# Minibinder designs against RutC family protein YoaB

Target, RutC family protein YoaB: MPITRLGTDANPNMASAVVHNGILTTMGVIDVTKDANLEQQAQNILDKIDALLKEGGTDKSKLLTANIWLKDIGRDFAPFNTVWQKWILPDNKPIRACVEANLAFPQLLVEIQVTAAVE

Starting minibinder: SVEIEQDEEKKDYFWHVVEVTYTTKKGKELENEPVALLVYFDKDEGKWKLAALNNFGFFRVLDEFETEDEALAEMKEYARNPSSLREILQ

Modelled complex:
């Protein structure tokens, strides 16, 4: 099965997403928007995930998995879940892992990676 | 004015976010894309670094300096002329 790669010219070290064997997998998506708080970073990331899914021929009704890394889970788990709950489709929820991690840069509060079925 | 942020825990870490409009090599137009300019001390090399980071995970060291003040001055120059980042990002 061929591998389709999206966003290959946006970063010399990685693609934004790949499609293989009917599964789209995104990069870890971040948001560097000026002064964005946790909710704003999360919303901007989810909007970019929507765009990546669409570019790959799918959408969030086809989500399979989600990985969420939070810089400060004690502070941010509840506000993150508020944004997440509004974004997901209740009848098409992905599986999810949400954990605490030191992200690559101190201003980053959340990073999200998803997989979705492509048909 | 250019307002530079400093990390509360890592005092040798600064950033300022600008917006840049540019076109990727494959012709995708990115309008008002946020780019974080970063200044930090690289302990392994013993140098102050100026770098750019965007939402696609693009990270590039733009220059290095002997002092914090030199690195911050160059960050401010990019912040005043953010279009100068277009060639770096494309």
């Amino acid at each position: 099965m061929p591998i389709t790669r999206l966003g290959t010219d946006a970063n010399p070290n990685m693609a934004s997403a790949v499609v293989h064997n009917g599964i789209l997998t995104t990069m870890g998506v971040i948001d560097v928007t000026k002064d964005a708080n946790l909710e704003q970073q999360a919303q901007n990331i989810l909007d970019k995930i929507d765009a990546l899914l669409k570019e790959g021929g799918t959408d969030k009704s086809k989500l399979l998995t989600a990985n969420i890394w939070l810089k400060d889970i004690g502070r941010d788990f509840a506000p993150f879940n508020t944004v997440w709950q509004k974004w997901i489709l209740p009848d098409n929820k992905p599986i999810r892992a949400c954990v605490e991690a030191n992200l690559a840069f101190p201003q980053l509060l959340v990073e999200i990676q998803v997989t979705a079925a492509v048909e | 004015s250019v307002e530079i942020e400093q990390d509360e825990e890592k005092k040798d870490y600064f950033w300022h976010v600008v917006e840049v409009t540019y076109t990727t090599k494959k012709g995708k137009e990115l309008e008002n894309e946020p780019v974080a300019l970063l200044v930090y001390f690289d302990k392994d090399e013993g140098k102050w670094k100026l770098a750019a980071l965007n939402n696609f995970g693009f990270f590039r060291v733009l220059d290095e300096f002997e002092t914090e003040d030199e690195a911050l001055a160059e960050m401010k120059e990019y912040a005043r002329n953010p279009s100068s980042l277009r060639e770096i990002l494309q």

Every structure and binding effect described here was computed, not measured.

1. Tyr13Gln/Trp15Leu/Val35Ile was predicted to destabilize the complex greatly. In the starting binder, Tyr13 and Trp15 on the first strand lay against target Pro106 and Gln107, while Val35 only grazed target Val32. The variant could not be placed reliably, so the loss of aromatic packing is only a possible cause. The starting design remained the current lead.

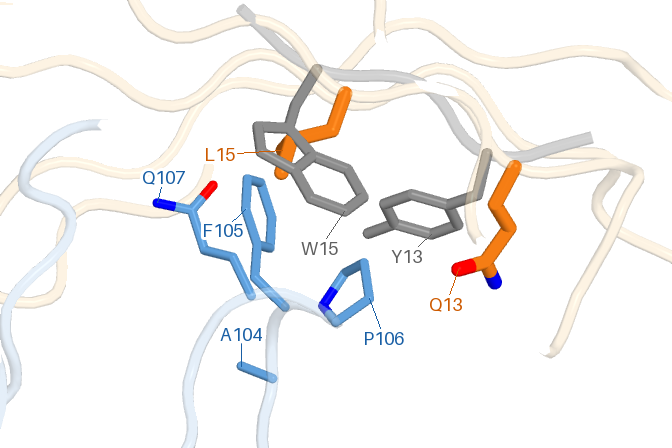
Tyr13Gln/Trp15Leu near target Phe105, Pro106 and Gln107, with old side chains in gray, new ones in orange and target residues in blue. These views use one predicted model apiece and draw its polar contacts as dashes; a bond that most other predictions lack is treated as absent in the text.

2. With Lys26His/Phe56Ile, the target was expected to be held far more weakly. Binder loop residue Lys26 had hydrogen-bonded to target Thr8 and Asp9, whereas histidine engaged only Asp9. In another loop, Ile56 kept the packing against target Ala10 and reached Met27, but lacked the backbone hydrogen bond to Asn11. The lost bonds may have outweighed the added packing.

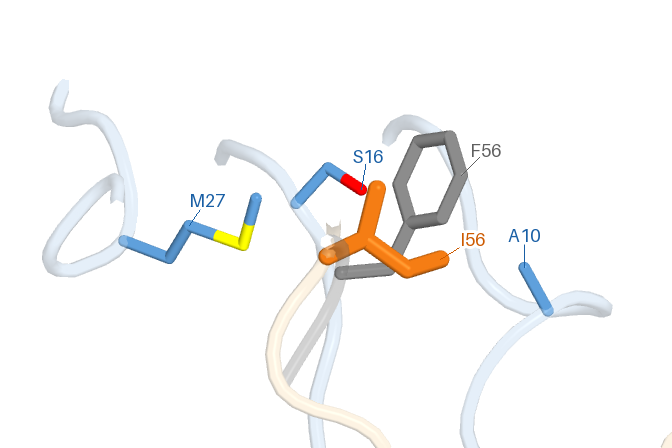
Phe56Ile with target Ala10, Ser16 and Met27.

3. For Glu5Ile/Lys26Arg/Phe56His, the predicted call was sharply reduced binding. Replacing binder Glu5 removed a negative charge near target Asp35, but the other substitutions altered the loops that had held target Thr8 through Asn11. No dependable model of the complex emerged to show which mattered.

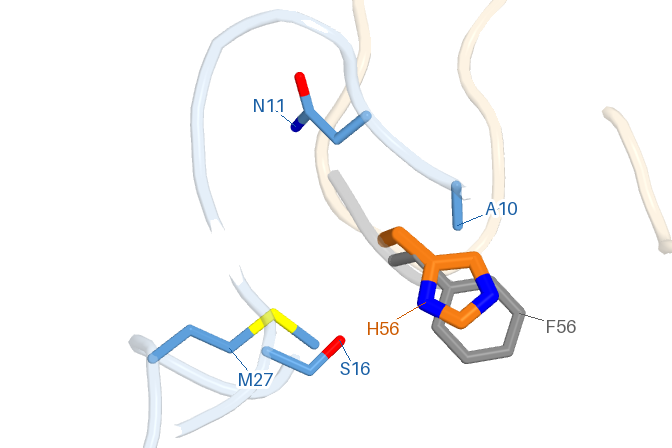
Phe56His with target Ala10, Asn11, Ser16 and Met27.

4. Val17Glu/Thr24His seemed, in the prediction, to hurt binding badly. On the binder's first two strands, Val17 had rested against target Lys34 and Thr24 had hydrogen-bonded to target Asp9. Glutamate can pair with lysine, but the binder's placement became too uncertain to show any new contact.

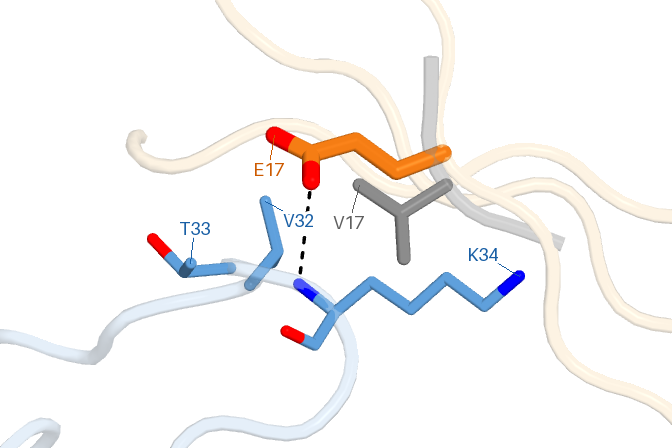
Val17Glu with target Val32, Thr33 and Lys34.

5. The computed outcome of Pro34Leu/Leu53Arg/Phe59His was a much less stable complex. The original residues, on the binder's fourth to sixth strands, had together covered target Val32, Thr33 and Phe105. Charged or polar groups plausibly suited this largely nonpolar surface poorly, although no trustworthy bound arrangement was obtained.

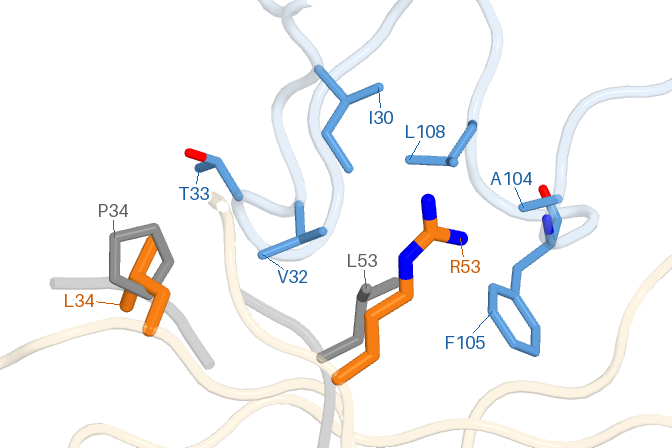
Pro34Leu/Leu53Arg with target Ile30, Val32, Thr33 and Phe105.

6. With Lys28Arg/Ala52Val, the target was predicted to be held more tightly. Lys28, on the binder's third strand, had hardly reached target Glu55, a helix residue with which arginine formed a salt bridge. Binder position 52 made no lasting target contact before or after. Elsewhere, binder Thr24 and Phe58 gained packing against target Asp9 and Asn11 respectively, while binder Lys26 lost its backbone bond to Asp9. Arginine's long reach and broad charged end offer a likely explanation, though it was not tested alone. This design became the current lead.

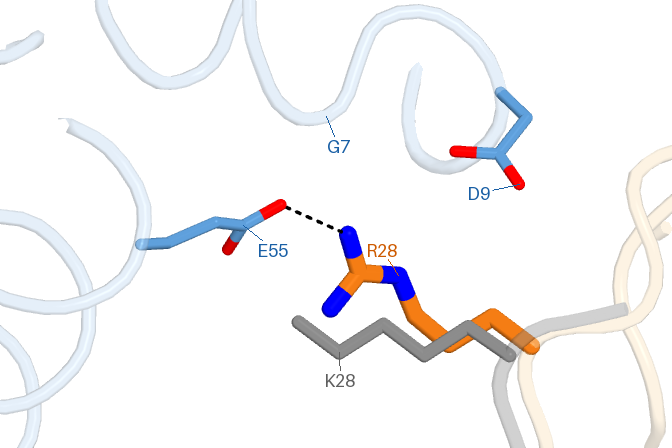
Lys28Arg with target Gly7, Asp9 and Glu55.

7. The predicted call on Arg28Asp/Leu38Ala/Phe58Ile was reduced binding. Aspartate gave up the salt bridge to target Glu55 and brought a negative charge near target Asp9, a probable penalty. The smaller Ala38 still met target Phe105, and Ile58 still met target Asn11 and Pro12. Hydrogen bonds gained from binder Lys26 and Asn55 to target Asp9 and Lys48 evidently did not compensate.

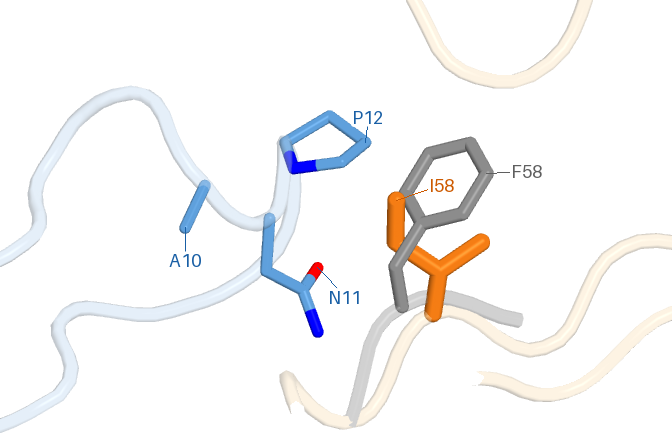
Phe58Ile with target Ala10, Asn11 and Pro12.

8. His16Thr/Val17Ala seemed to help modelled binding. On the binder's first strand, position 16 still only brushed target Lys34, and Ala17 leaned on that lysine as valine had. Binder Lys26 recovered its backbone bond to target Asp9, while binder Glu3 came near the similarly charged target Asp35. These contacts did not clearly explain the gain. Both substitutions were carried into the current lead.

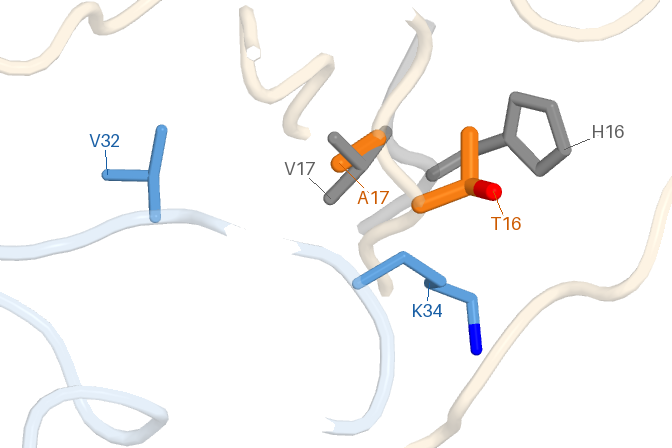
His16Thr/Val17Ala with target Val32 and Lys34.

9. Ala17Thr/Gly57Ala was computed to destabilize the complex. Thr17 added a hydrogen bond to the backbone of target Val32, and Ala57, on the sixth strand, added packing against target Met14. Binder Arg28 also gained a salt bridge to target Asp9, but binder Lys26 lost its backbone bond there. With so much gained, the contacts did not account for the decline.

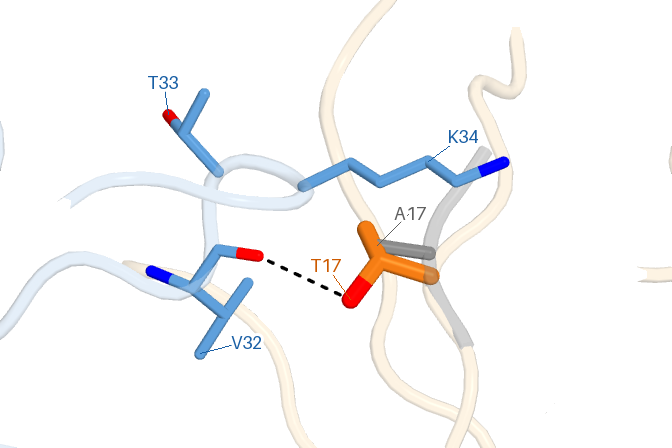
Ala17Thr with target Val32, Thr33 and Lys34.

10. Had Asp7Glu/Phe59Tyr been adopted, the predicted hold on the target would have been far weaker. Binder loop residue Asp7 had sat against target Pro106, but the longer glutamate found no stable partner. Tyr59 kept phenylalanine's contact with target Phe105. Binder Tyr13 lost a hydrogen bond to target Gln107, binder Glu3 and Glu5 left target Asp35, and binder Ala36 and Leu38 gained packing at target Phe105 and Pro106. This suggested an unfavorable shift along that edge of the interface.

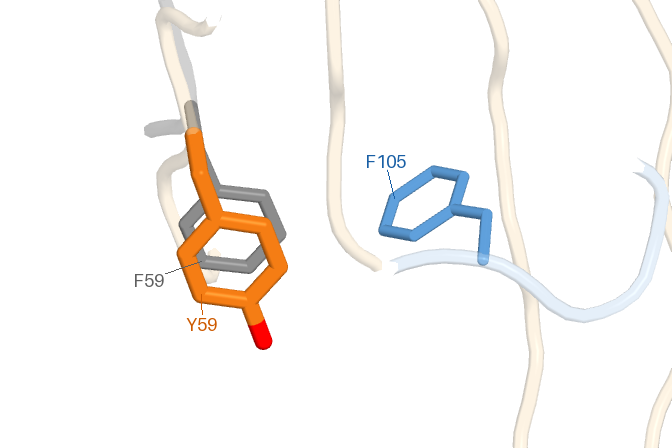
Phe59Tyr with target Phe105.

11. For Lys26Arg/Pro34Val/Leu38Met, the prediction was reduced binding. Arg26 kept the hydrogen bond to target Thr8 but not the backbone bond to Asp9. Val34 touched target Val32 without also covering Thr33 as proline had, and Met38 took over leucine's contact with target Phe105. Either loss could have contributed.

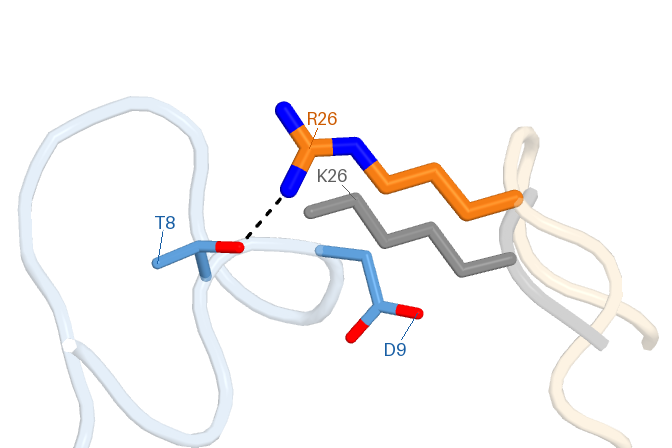
Lys26Arg with target Thr8 and Asp9.

12. Trp15Phe/Asn54Thr/Gly57Met appeared to help predicted binding. Met57 preserved glycine's backbone hydrogen bond to target Asn11 and extended a flexible, nonpolar side chain onto target Met27 and Ile30. Phe15 stayed against target Gln107 but gave up Lys34, and Thr54, like the asparagine before it, only skimmed the target. The new hydrophobic packing was a plausible source of the gain, although the substitutions were not separated. This design became the current lead.

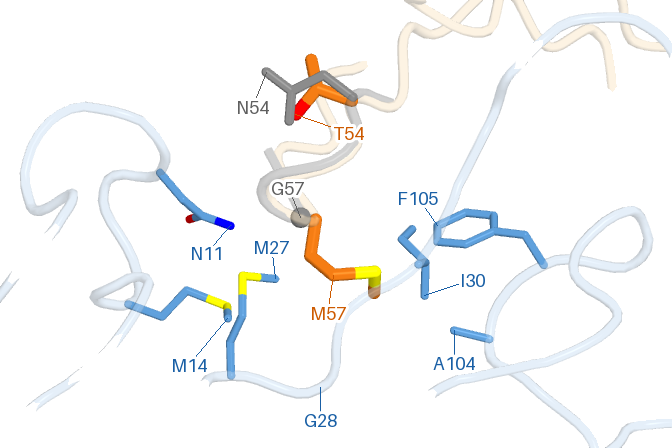
Asn54Thr/Gly57Met with target Asn11, Met14, Met27 and Ile30.

13. The modelled outcome of Glu5Thr/Leu53Ile/Phe56Met was a strongly destabilized complex. Thr5 removed a like charge near target Asp35, and Met56 retained the contacts with target Ala10 and Asn11. However, Leu53 had spanned target Val32 and Phe105, whereas isoleucine, which branches nearer the backbone, reached only Phe105. Binder Tyr13 also lost packing against target Gln107. These gaps may have cost more than the charge relief returned.

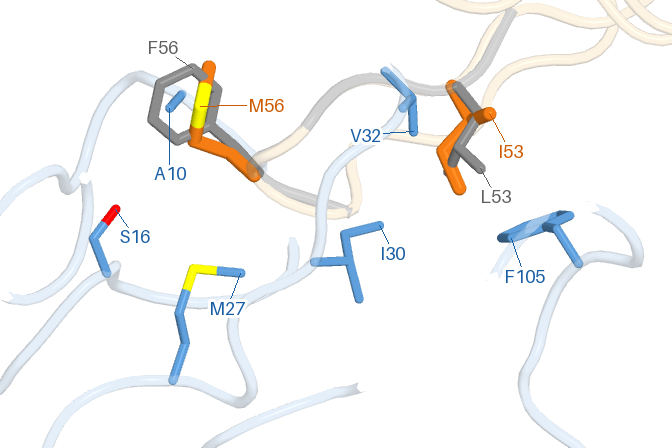
Leu53Ile/Phe56Met with target Ala10, Met27, Val32 and Phe105.

14. With Ala17Trp/Phe58Leu, the target was expected to be held much more weakly. Trp17 lay against target Thr33 as well as Lys34, while binder Pro34 lost its contacts with target Val32 and Thr33, perhaps crowded out by the large ring. On the sixth strand, Leu58 kept target Pro12 but no longer reached Asn11.

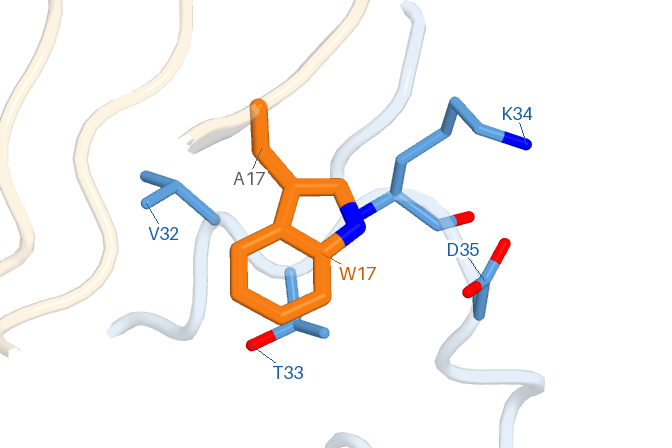
Ala17Trp with target Val32, Thr33, Lys34 and Asp35.

15. The predicted call on Glu33Arg/Pro34Ile/Ala36Val was greatly reduced binding. On the binder's fourth strand, Glu33 had been in marginal contact with target Lys48, and Pro34 and Ala36 had both fitted against target Val32. Added bulk there, or a positive charge near the lysine, may have been disruptive, but the variant had no reliable bound position from which to judge.

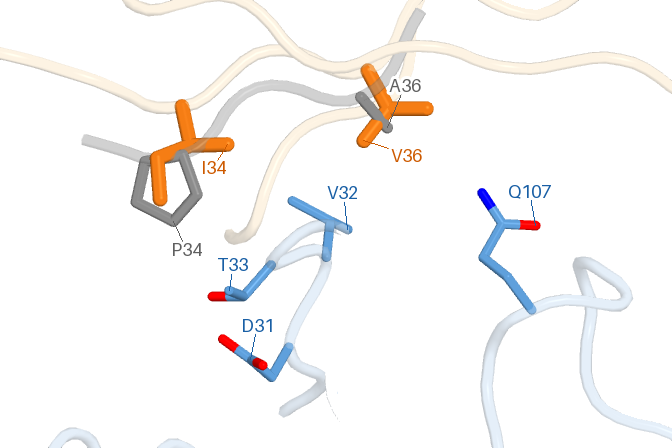
Pro34Ile/Ala36Val with target Asp31, Val32, Thr33 and Gln107.

16. Arg28His/Glu33Asp/Phe59Tyr seemed to hurt computed binding. Histidine, shorter than arginine and mostly uncharged, lost the salt bridge to target Glu55, a likely contributor. Asp33 made no persistent target contact, and Tyr59 remained on target Phe105. Binder Met57 also exchanged its contact with target Met27 for one with Met14. The current lead was retained.

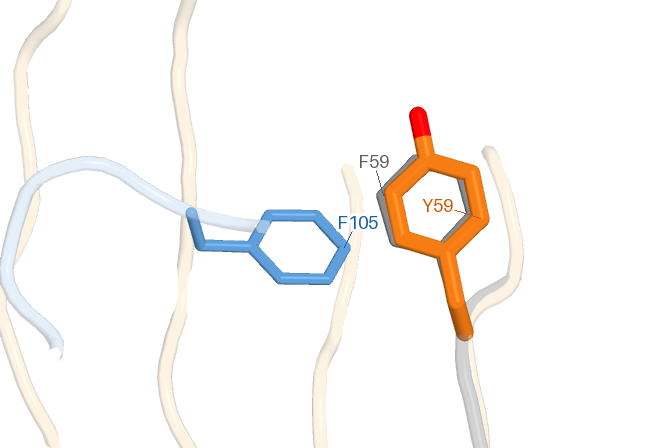
Phe59Tyr beside target Phe105.

The best overall was design 12, which carried Trp15Phe/His16Thr/Val17Ala/Lys28Arg/Ala52Val/Asn54Thr/Gly57Met. It was predicted to bind far better than the starting design, and its interface was modelled with confidence.

Final sequence: SVEIEQDEEKKDYFFTAVEVTYTTKKGRELENEPVALLVYFDKDEGKWKLAVLTNFMFFRVLDEFETEDEALAEMKEYARNPSSLREILQ

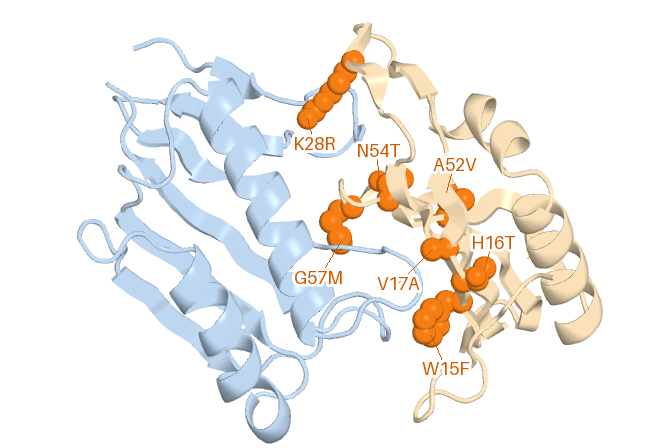
The whole final complex, with the target in pale blue, the binder in pale orange and side chains that differ from the start as orange spheres.

Because substitutions always came in groups, the preferences at single positions are inferences. The predictions favored a nonpolar binder sheet, with Pro34 and a small Ala36 against target Val32, Leu38 and Phe59 against target Phe105, and Leu53 spanning both. A long, flexible Met57 extended this surface to target Met27 and Ile30. At one edge, binder Asp7 and the aromatic Tyr13 and Phe15 covered target Pro106 and Gln107, while a small Ala17 accommodated target Lys34.

Along target Thr8 through Pro12, the predictions favored hydrogen bonding from binder Thr24 and Lys26, backbone bonds between binder positions 56 and 57 and target Asn11, and aromatic packing from binder Phe56 and Phe58. Binder Asn55, never varied, bonded to the backbone of target Val32. Target Glu55 was best matched by a long, positively charged arginine at binder position 28.

The predictions disfavored designs that replaced binder Pro34, Leu53 or Lys26, put polar rings at position 59, enlarged Ala17 or removed the positive charge at position 28. Even conservative exchanges appeared in designs with large predicted losses, and added contacts did not ensure a gain when existing packing or backbone hydrogen bonds were lost.